# Designing a minibinder against a ketosteroid isomerase-like protein

The target is a ketosteroid isomerase-like protein from Bacillales, possibly a single domain of it. Its site spans helices, strands and loops, and mixes aromatic and aliphatic side chains with charged ones.

Target sequence: MTNFETLSQYIDATNSHLFTNVQSFIHDNAVFLFQEKCYKGIQEIRDYFDNTWSLIKDEDYRIDNIQWLSILDESALCIYNYHWSGFYKGEKVSGSGKATNAFLKTDGCWKIIHEHLTPLN

Starting binder, a helical minibinder of 84 residues: SEEDKRELLEEFKEEVEEMLETMENLLELYKDEEIEELIEALEEFLEFIKMVIELGADELAEEVEERMEEMFKKVIKIIVKFNR

The predicted pose of the binder on its target:
């Protein structure tokens, strides 16, 4: 599976709103940076996703303008625009921003080692 | 009707309590002054709703509804700001 297919399948997995589907795309030692918070490792990243999905119902997460800044045999780096929408207590809400993902190839599989989100709301 | 207004007031009270819980959880994560200010406003509003219900002042239900809309908009703004 290519790095591009891995990113696409990761995004699709987040739209299932089940972390068990997302977990396989994330490196055990991954660090996610969102605003002021640093989420280190699978449990903290799970807690982040579970909290988000508990507040915003039926969240739809899309990406575009993907730019691969580096693609090597066992590492890759990209940036992209993200867009989310969903519902809070029946009201439609949405936001967008820019993301950076770094990937490592571990045991033949691409996994996200880093994600940084910068909201533009 | 008077009974419909009382039912609506109880629903509004529950909604404000839920908004407070959500804002308190977000405050623990982000330590943001806007969240603190909104919590204070929601607490004052909750006490107002409780007083309207206790006194049976059902004629104030429309005022409560207008303030619910204002508070809900403020809560949404915070949630969007911190979602992603």
């Amino acid at each position: 599976m290519t790095n591009f297919e891995t990113l696409s399948q990761y995004i699709d997995a987040t739209n299932s709103h089940l972390f068990t589907n997302v977990q396989s795309f994330i490196h055990d030692n991954a660090v996610f940076l969102f605003q002021e918070k640093c989420y280190k490792g699978i449990q903290e990243i799970r807690d982040y996703f579970d909290n988000t999905w508990s507040l915003i119902k039926d969240e739809d997460y899309r990406i575009d303008n993907i730019q691969w800044l580096s693609i090597l045999d066992e590492s890759a780096l990209c940036i992209y625009n993200y867009h989310w929408s969903g519902f809070y207590k029946g009201e439609k809400v949405s936001g967008s921003g820019k993301a950076t993902n770094a990937f490592l190839k571990t045991d033949g599989c691409w996994k996200i080692i880093h994600e940084h989100l910068t909201p533009l709301n | 009707s008077e009974e419909d207004k009382r039912e609506l007031l109880e629903e509004f009270k529950e909604e404000v309590e839920e908004m407070l819980e959500t804002m308190e959880n977000l405050l623990e994560l982000y330590k943001d002054e806007e969240i603190e200010e909104l919590i204070e406003a929601l607490e004052e509003f909750l006490e107002f709703i409780k007083m309207v219900i206790e006194l049976g002042a059902d004629e104030l239900a429309e005022e409560v509804e207008e303030r619910m809309e204002e508070m809900f908009k403020k809560v949404i703004k915070i949630i969007v700001k911190f979602n992603r």

At the start, the binder's third helix lies along target Tyr88, Glu91 and Val93, its C-terminal tail reaches target Glu59 and Trp84, and its first helix meets target Lys37 and Lys89. All structures and outcomes here come from computation, not from experiment. Each design mutates the baseline, meaning the best binder so far, and is compared with it.

1. Under p.Asn83Leu, the interface is predicted to weaken. In the binder's tail, Asn83 hydrogen-bonds to target Glu59 and rests on Trp84. Leucine gives up both for target Thr52, Leu55 and a backbone bond to Tyr48, apparently a poor trade.

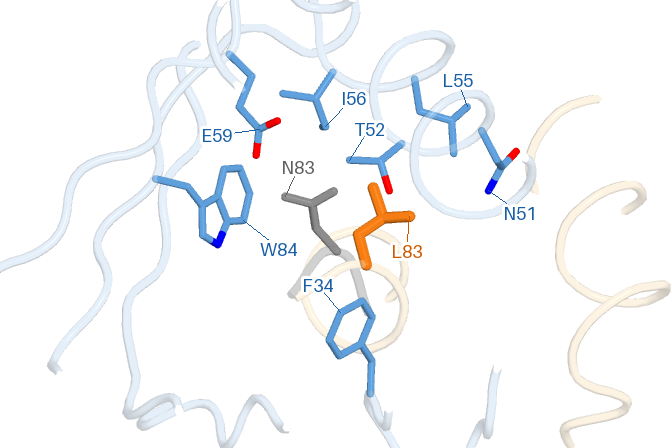
Close-up of p.Asn83Leu with target Thr52, Leu55, Glu59 and Trp84, showing the old side chain in gray, the new in orange and target residues in blue. The close-ups each come from a single predicted structure, whose polar contacts are dashed; the description keeps to bonds found in a majority of the models.

2. Scoring of p.Asn83Met places it below the baseline. Methionine keeps target Trp84 and adds Thr52 and Ile56. Like leucine, though, it leaves target Glu59, which suggests that this contact matters.

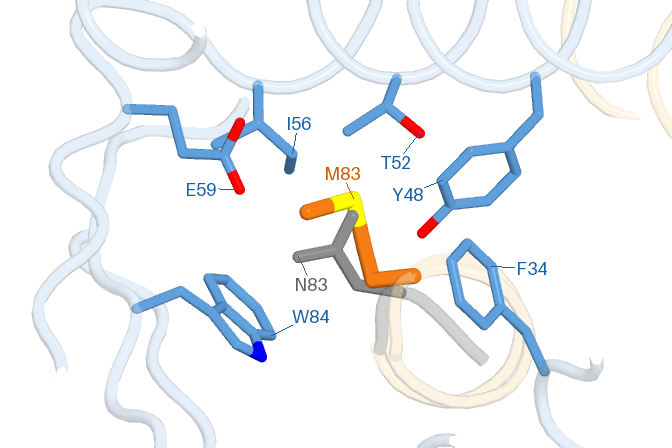
The p.Asn83Met mutation beside target Thr52, Ile56, Glu59 and Trp84.

3. Against the baseline, p.Met19Tyr is predicted to be far weaker. Met19, on the binder's first helix, only grazes target Tyr88. The mutant cannot be placed reliably on the target, so contacts cannot explain the drop.

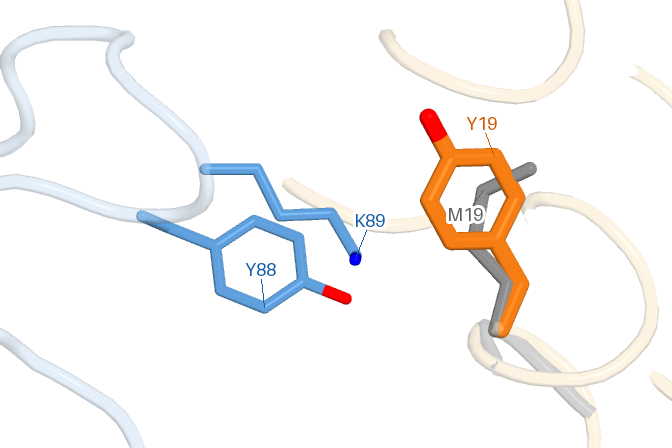
The p.Met19Tyr variant laid onto the earlier pose, near target Tyr88 and Lys89.

4. Under p.Leu29Ala, the modelled interface becomes neither stronger nor weaker, and the baseline stays. This first-helix position exchanges packing against target Lys37 for a backbone hydrogen bond to it, so the larger side chain seems dispensable.

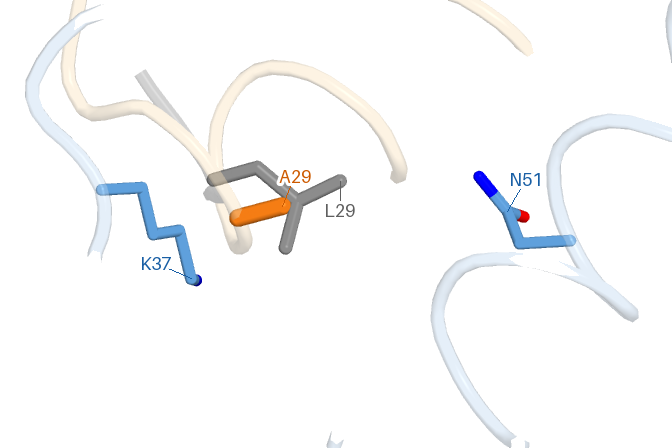
The p.Leu29Ala mutation with target Lys37 and Asn51.

5. Scoring of p.Asn83Phe puts it above the baseline, which it replaces. The hydrogen bond to target Glu59 goes, but the ring lies against both Glu59 and Trp84 while reaching Thr52, Leu55 and Ile56. Binder Arg84 also gains hydrogen bonds to target Tyr48 and Thr52. Phenylalanine probably helps by covering more nonpolar surface without abandoning the original partners.

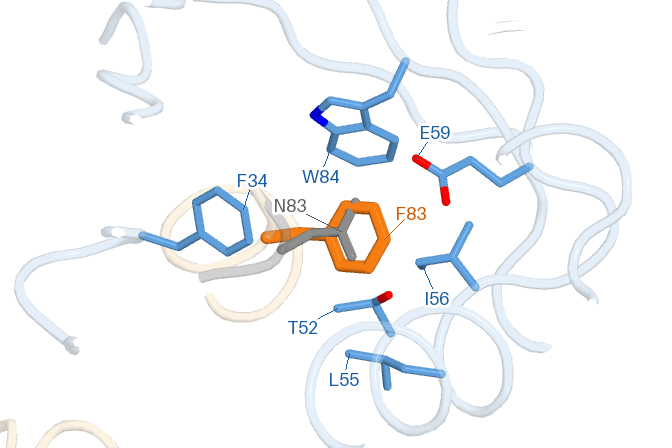
The p.Asn83Phe mutation among target Thr52, Leu55, Ile56, Glu59 and Trp84.

6. Compared with the baseline, p.Glu18Leu + p.Met19Arg + p.Ile76Val is predicted to be weaker. Binder position 18 loses its salt bridge to target Lys89, and the new arginine brings a like charge against that lysine. On the third helix, the shorter Val76 keeps target Glu91 but loses Tyr88 and Val93, and binder Phe72 loses its packing. Any of these could contribute.

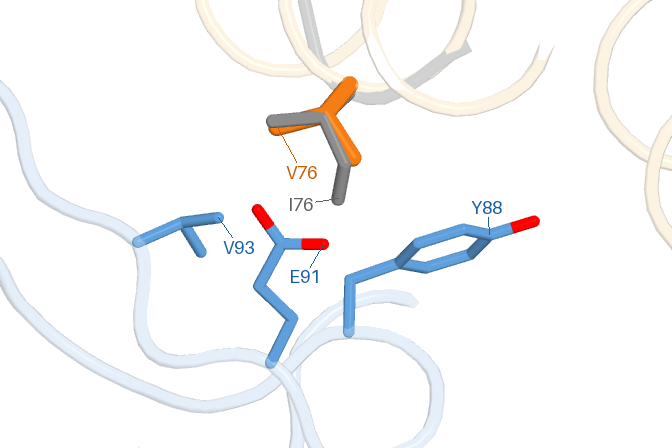
The p.Ile76Val mutation with target Tyr88, Glu91 and Val93.

7. Under p.Glu10Val + p.Ile39Val + p.Phe82Tyr + p.Phe83His, the interface is expected to strengthen, and all four enter the baseline. Binder His83 keeps most of the ring packing, restores a hydrogen bond to target Glu59 and adds a backbone bond to Trp84. Binder Tyr82 settles against target Gln35, while positions 10 and 39 have no lasting target contact before or after. A polar ring plausibly suits this partly charged patch, but histidine's share is not isolated.

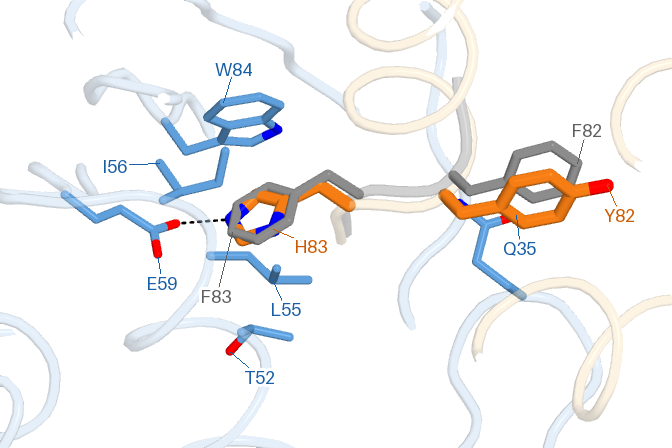
The p.Phe82Tyr + p.Phe83His mutations with target Gln35, Thr52, Glu59 and Trp84.

8. Scoring of p.Phe72Gln + p.Ile79Arg + p.Val80Leu places it far below the baseline. The original third-helix residues cover a stretch including target Ile56, Trp84, Tyr88 and Val93. Polar replacements may suit that largely nonpolar surface poorly, but no dependable pose emerges to show this.

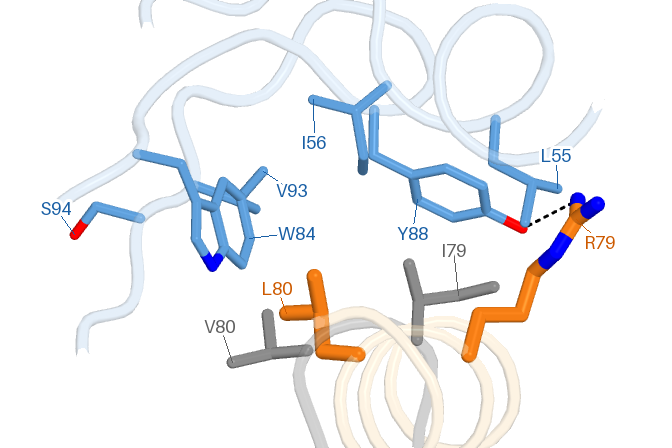
The p.Ile79Arg + p.Val80Leu mutations near target Ile56, Trp84, Tyr88 and Val93.

9. Against the baseline, p.Glu15Asp + p.Thr22Asp + p.Phe72Leu is predicted to be stronger, and all three are carried forward. On the binder's first helix, Asp22 retains target Leu55 and adds packing and a hydrogen bond with Tyr88, whose hydroxyl is a natural partner for a carboxylate. Binder Leu72 preserves phenylalanine's contacts, and position 15 still only brushes target Lys89. The new bond is a plausible cause, though untested alone.

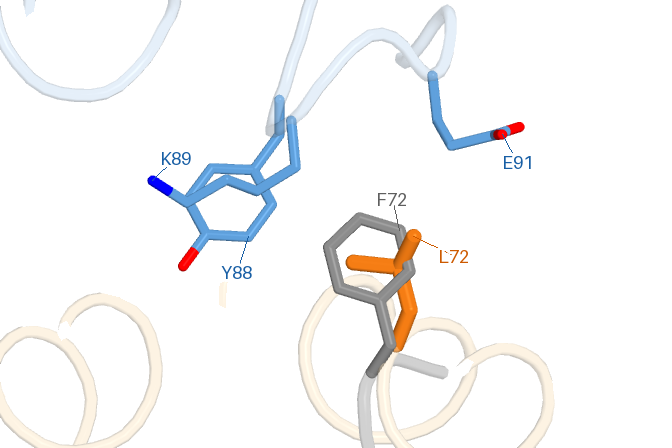
The p.Phe72Leu mutation beside target Tyr88, Lys89 and Glu91.

10. Under p.Val80Gly, the computed interface becomes weaker. Binder Val80 sits against target Trp84 and Val93, whereas glycine hardly reaches the tryptophan. Lost hydrophobic packing is the likely cost, and glycine may also loosen the helix.

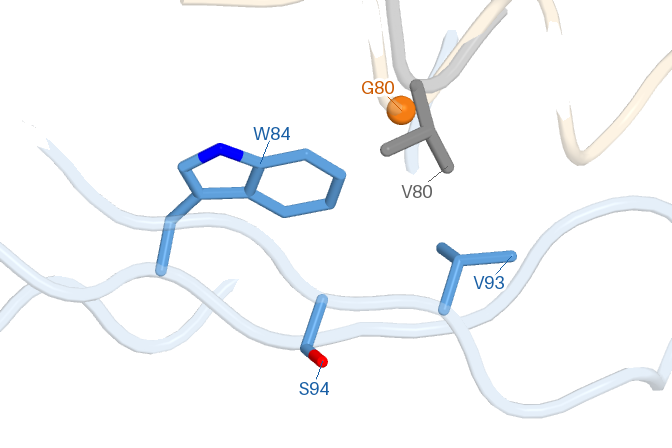
The p.Val80Gly mutation with target Trp84, Val93 and Ser94.

11. Scoring of p.Glu18Phe + p.Leu29Ile + p.Leu72Lys leaves it far below the baseline. Binder Phe18 cannot form the salt bridge to target Lys89, and binder Lys72 loses leucine's hold on target Tyr88, Lys89 and Glu91. The new isoleucine still meets target Lys37, so the damage probably centres on the Lys89 loop.

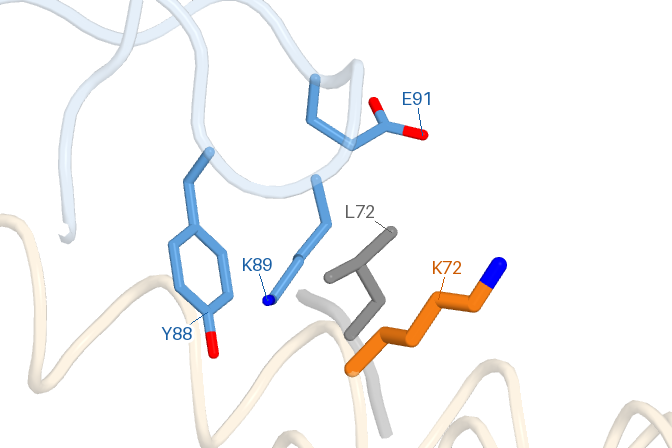
The p.Leu72Lys mutation near target Tyr88, Lys89 and Glu91.

12. Relative to the baseline, p.Arg84Val is predicted to be weaker. The binder's terminal arginine forms a salt bridge with target Glu59, hydrogen-bonds to Tyr48 and Thr52, and lies against Tyr61, Trp84 and Leu117, with a backbone bond to target Tyr82. Short, uncharged valine manages only to pack against target Tyr48.

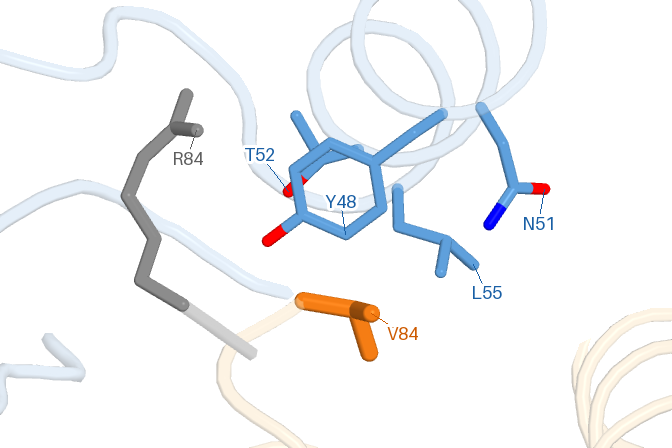
The p.Arg84Val mutation, with the old binder laid onto the new pose, near target Tyr48, Asn51, Thr52 and Leu55.

13. Under p.Arg84Gly, the interface is expected to weaken. Glycine merely skims the target's aromatic pocket, and binder Val80 loses target Val93. Together with the valine result, this suggests that arginine's reach and polar tip are valuable.

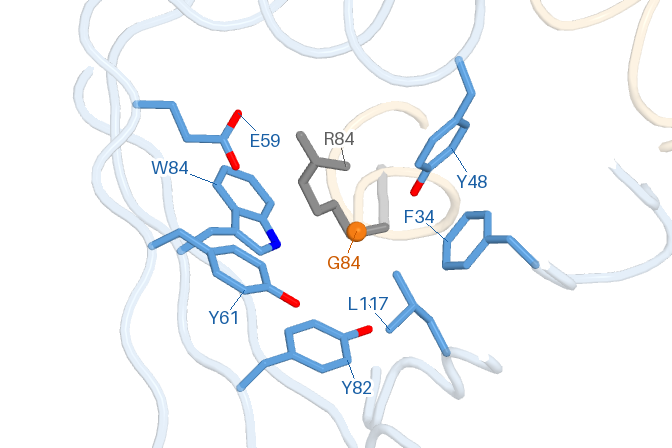
The p.Arg84Gly mutation among target Tyr48, Glu59, Tyr61, Tyr82 and Trp84.

14. Scoring of p.Val75Tyr + p.Val80Phe + p.His83Arg + p.Arg84Met puts it far below the baseline. Large rings replace valines that fit against target Tyr88, Trp84 and Val93, and both binder partners of target Glu59 change. Crowding and lost polar bonds are possible, but the pose is too uncertain to tell.

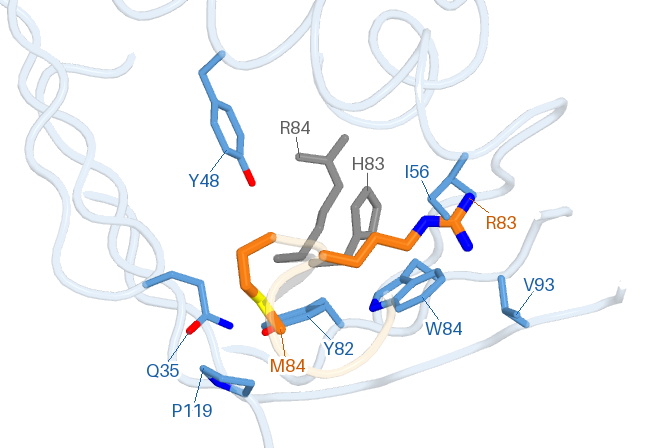
The p.His83Arg + p.Arg84Met mutations laid onto the earlier pose, near target Tyr48, Ile56, Tyr82 and Trp84.

15. Against the baseline, p.Asp15Lys + p.Glu18Lys + p.Tyr30His + p.Arg84Gln is predicted to be far weaker. Two binder acids near target Lys89 turn positive, removing position 18's salt bridge, although binder Asp22 gains one. In a binder loop, His30 trades target Gln35 for Glu36. Binder Gln84 touches target Phe34 and Leu117 but lacks the bridge to Glu59. Poorer charge matching probably contributes.

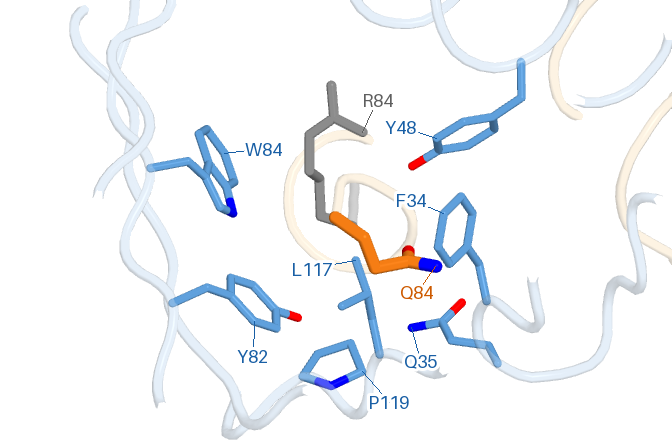
The p.Arg84Gln mutation with target Phe34, Tyr48, Trp84 and Leu117.

16. Under p.Leu29Gln + p.Ile76Lys + p.Arg84Ser, the modelled interface becomes far weaker. Binder Gln29 rests on target Lys37, and binder Lys76 keeps its packing while adding a salt bridge to target Glu91. Serine hydrogen-bonds to target Tyr48 but loses Glu59, Tyr61 and Trp84. The new bridge apparently cannot offset the other changes.

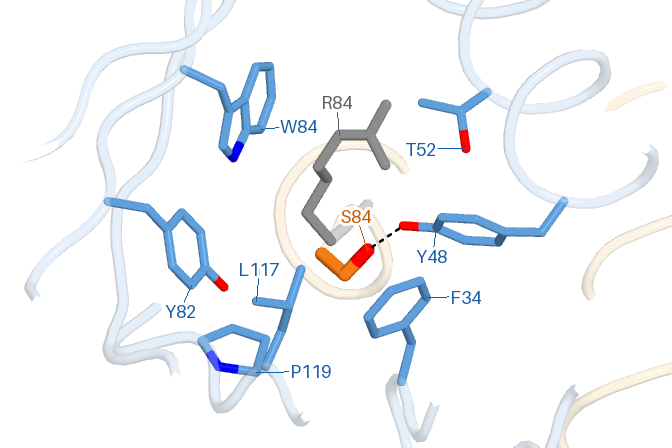
The p.Arg84Ser mutation beside target Phe34, Tyr48, Thr52 and Leu117.

17. Scoring of p.Leu29Lys + p.Ile76Leu + p.His83Tyr + p.Arg84Trp places it far below the baseline. Bulkier aromatics replace both tail residues that bond to target Glu59, and a positive charge replaces the leucine beside target Lys37. Either could hurt, but without a trustworthy pose the cause remains open.

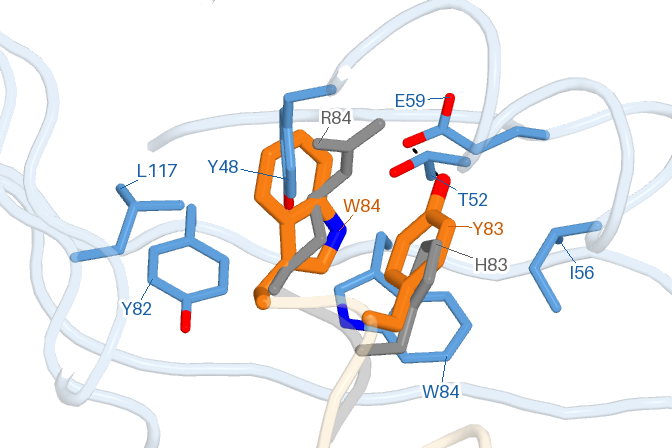
The p.His83Tyr + p.Arg84Trp mutations among target Tyr48, Thr52, Glu59 and Trp84.

18. Compared with the baseline, p.Leu72Tyr + p.Val75Leu + p.Tyr82Ile + p.Arg84Lys is predicted to be far weaker. Binder Lys84 keeps the salt bridge to target Glu59 but not the hydrogen bonds to Tyr48 and Thr52. Binder Tyr72 loses steady contact altogether, while positions 75 and 82 change little in what they touch. Charge alone may not replace arginine's branched tip, though the loss at position 72 could matter as much.

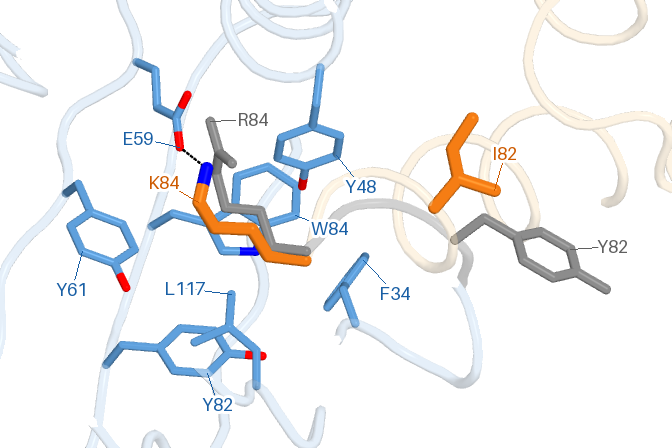
The p.Tyr82Ile + p.Arg84Lys mutations with target Tyr48, Glu59, Tyr61 and Trp84.

The best binder overall is design 9, with a confidently modelled interface that is predicted to be far stronger than the starting one. It accumulates the mutations of designs 5, 7 and 9: p.Glu10Val + p.Glu15Asp + p.Thr22Asp + p.Ile39Val + p.Phe72Leu + p.Phe82Tyr + p.Asn83His.

Final sequence: SEEDKRELLVEFKEDVEEMLEDMENLLELYKDEEIEELVEALEEFLEFIKMVIELGADELAEEVEERMEEMLKKVIKIIVKYHR

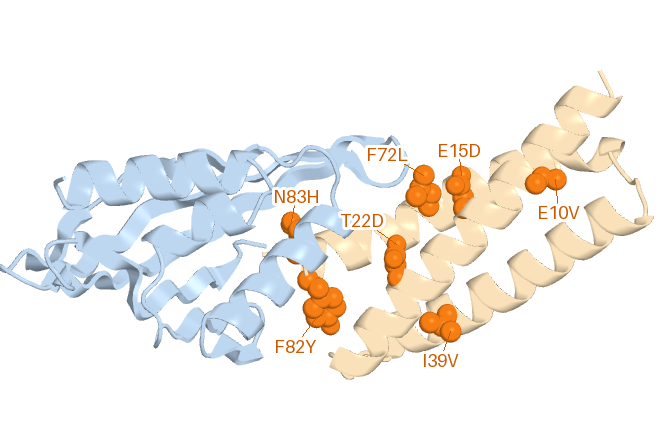
The whole final complex, with the target in pale blue, the binder in pale orange and side chains that differ from the start as orange spheres.

For this target, the predictions favor a binder tail that combines packing with polar bonds around target Glu59 and Trp84. That means arginine at position 84 and a ring at 83 that stays against the glutamate: phenylalanine helps on its own, and histidine appears in the best design. Along the third helix they favor hydrophobic side chains over target Trp84, Tyr88 and Val93, with leucine or phenylalanine at 72, valine at 75 and 80, and isoleucine at 76 and 79. On the first helix they favor acids at 18 and 22, facing target Lys89 and Tyr88, and methionine at 19, while position 29 tolerates alanine.

The single mutations argue against valine or glycine at binder position 84, leucine or methionine at 83, glycine at 80 and tyrosine at 19. Less certainly, because the mutations come in groups, the predictions also disfavor removing the acid at 18, putting polar side chains at 72 or 79, and crowding the tail with larger aromatics.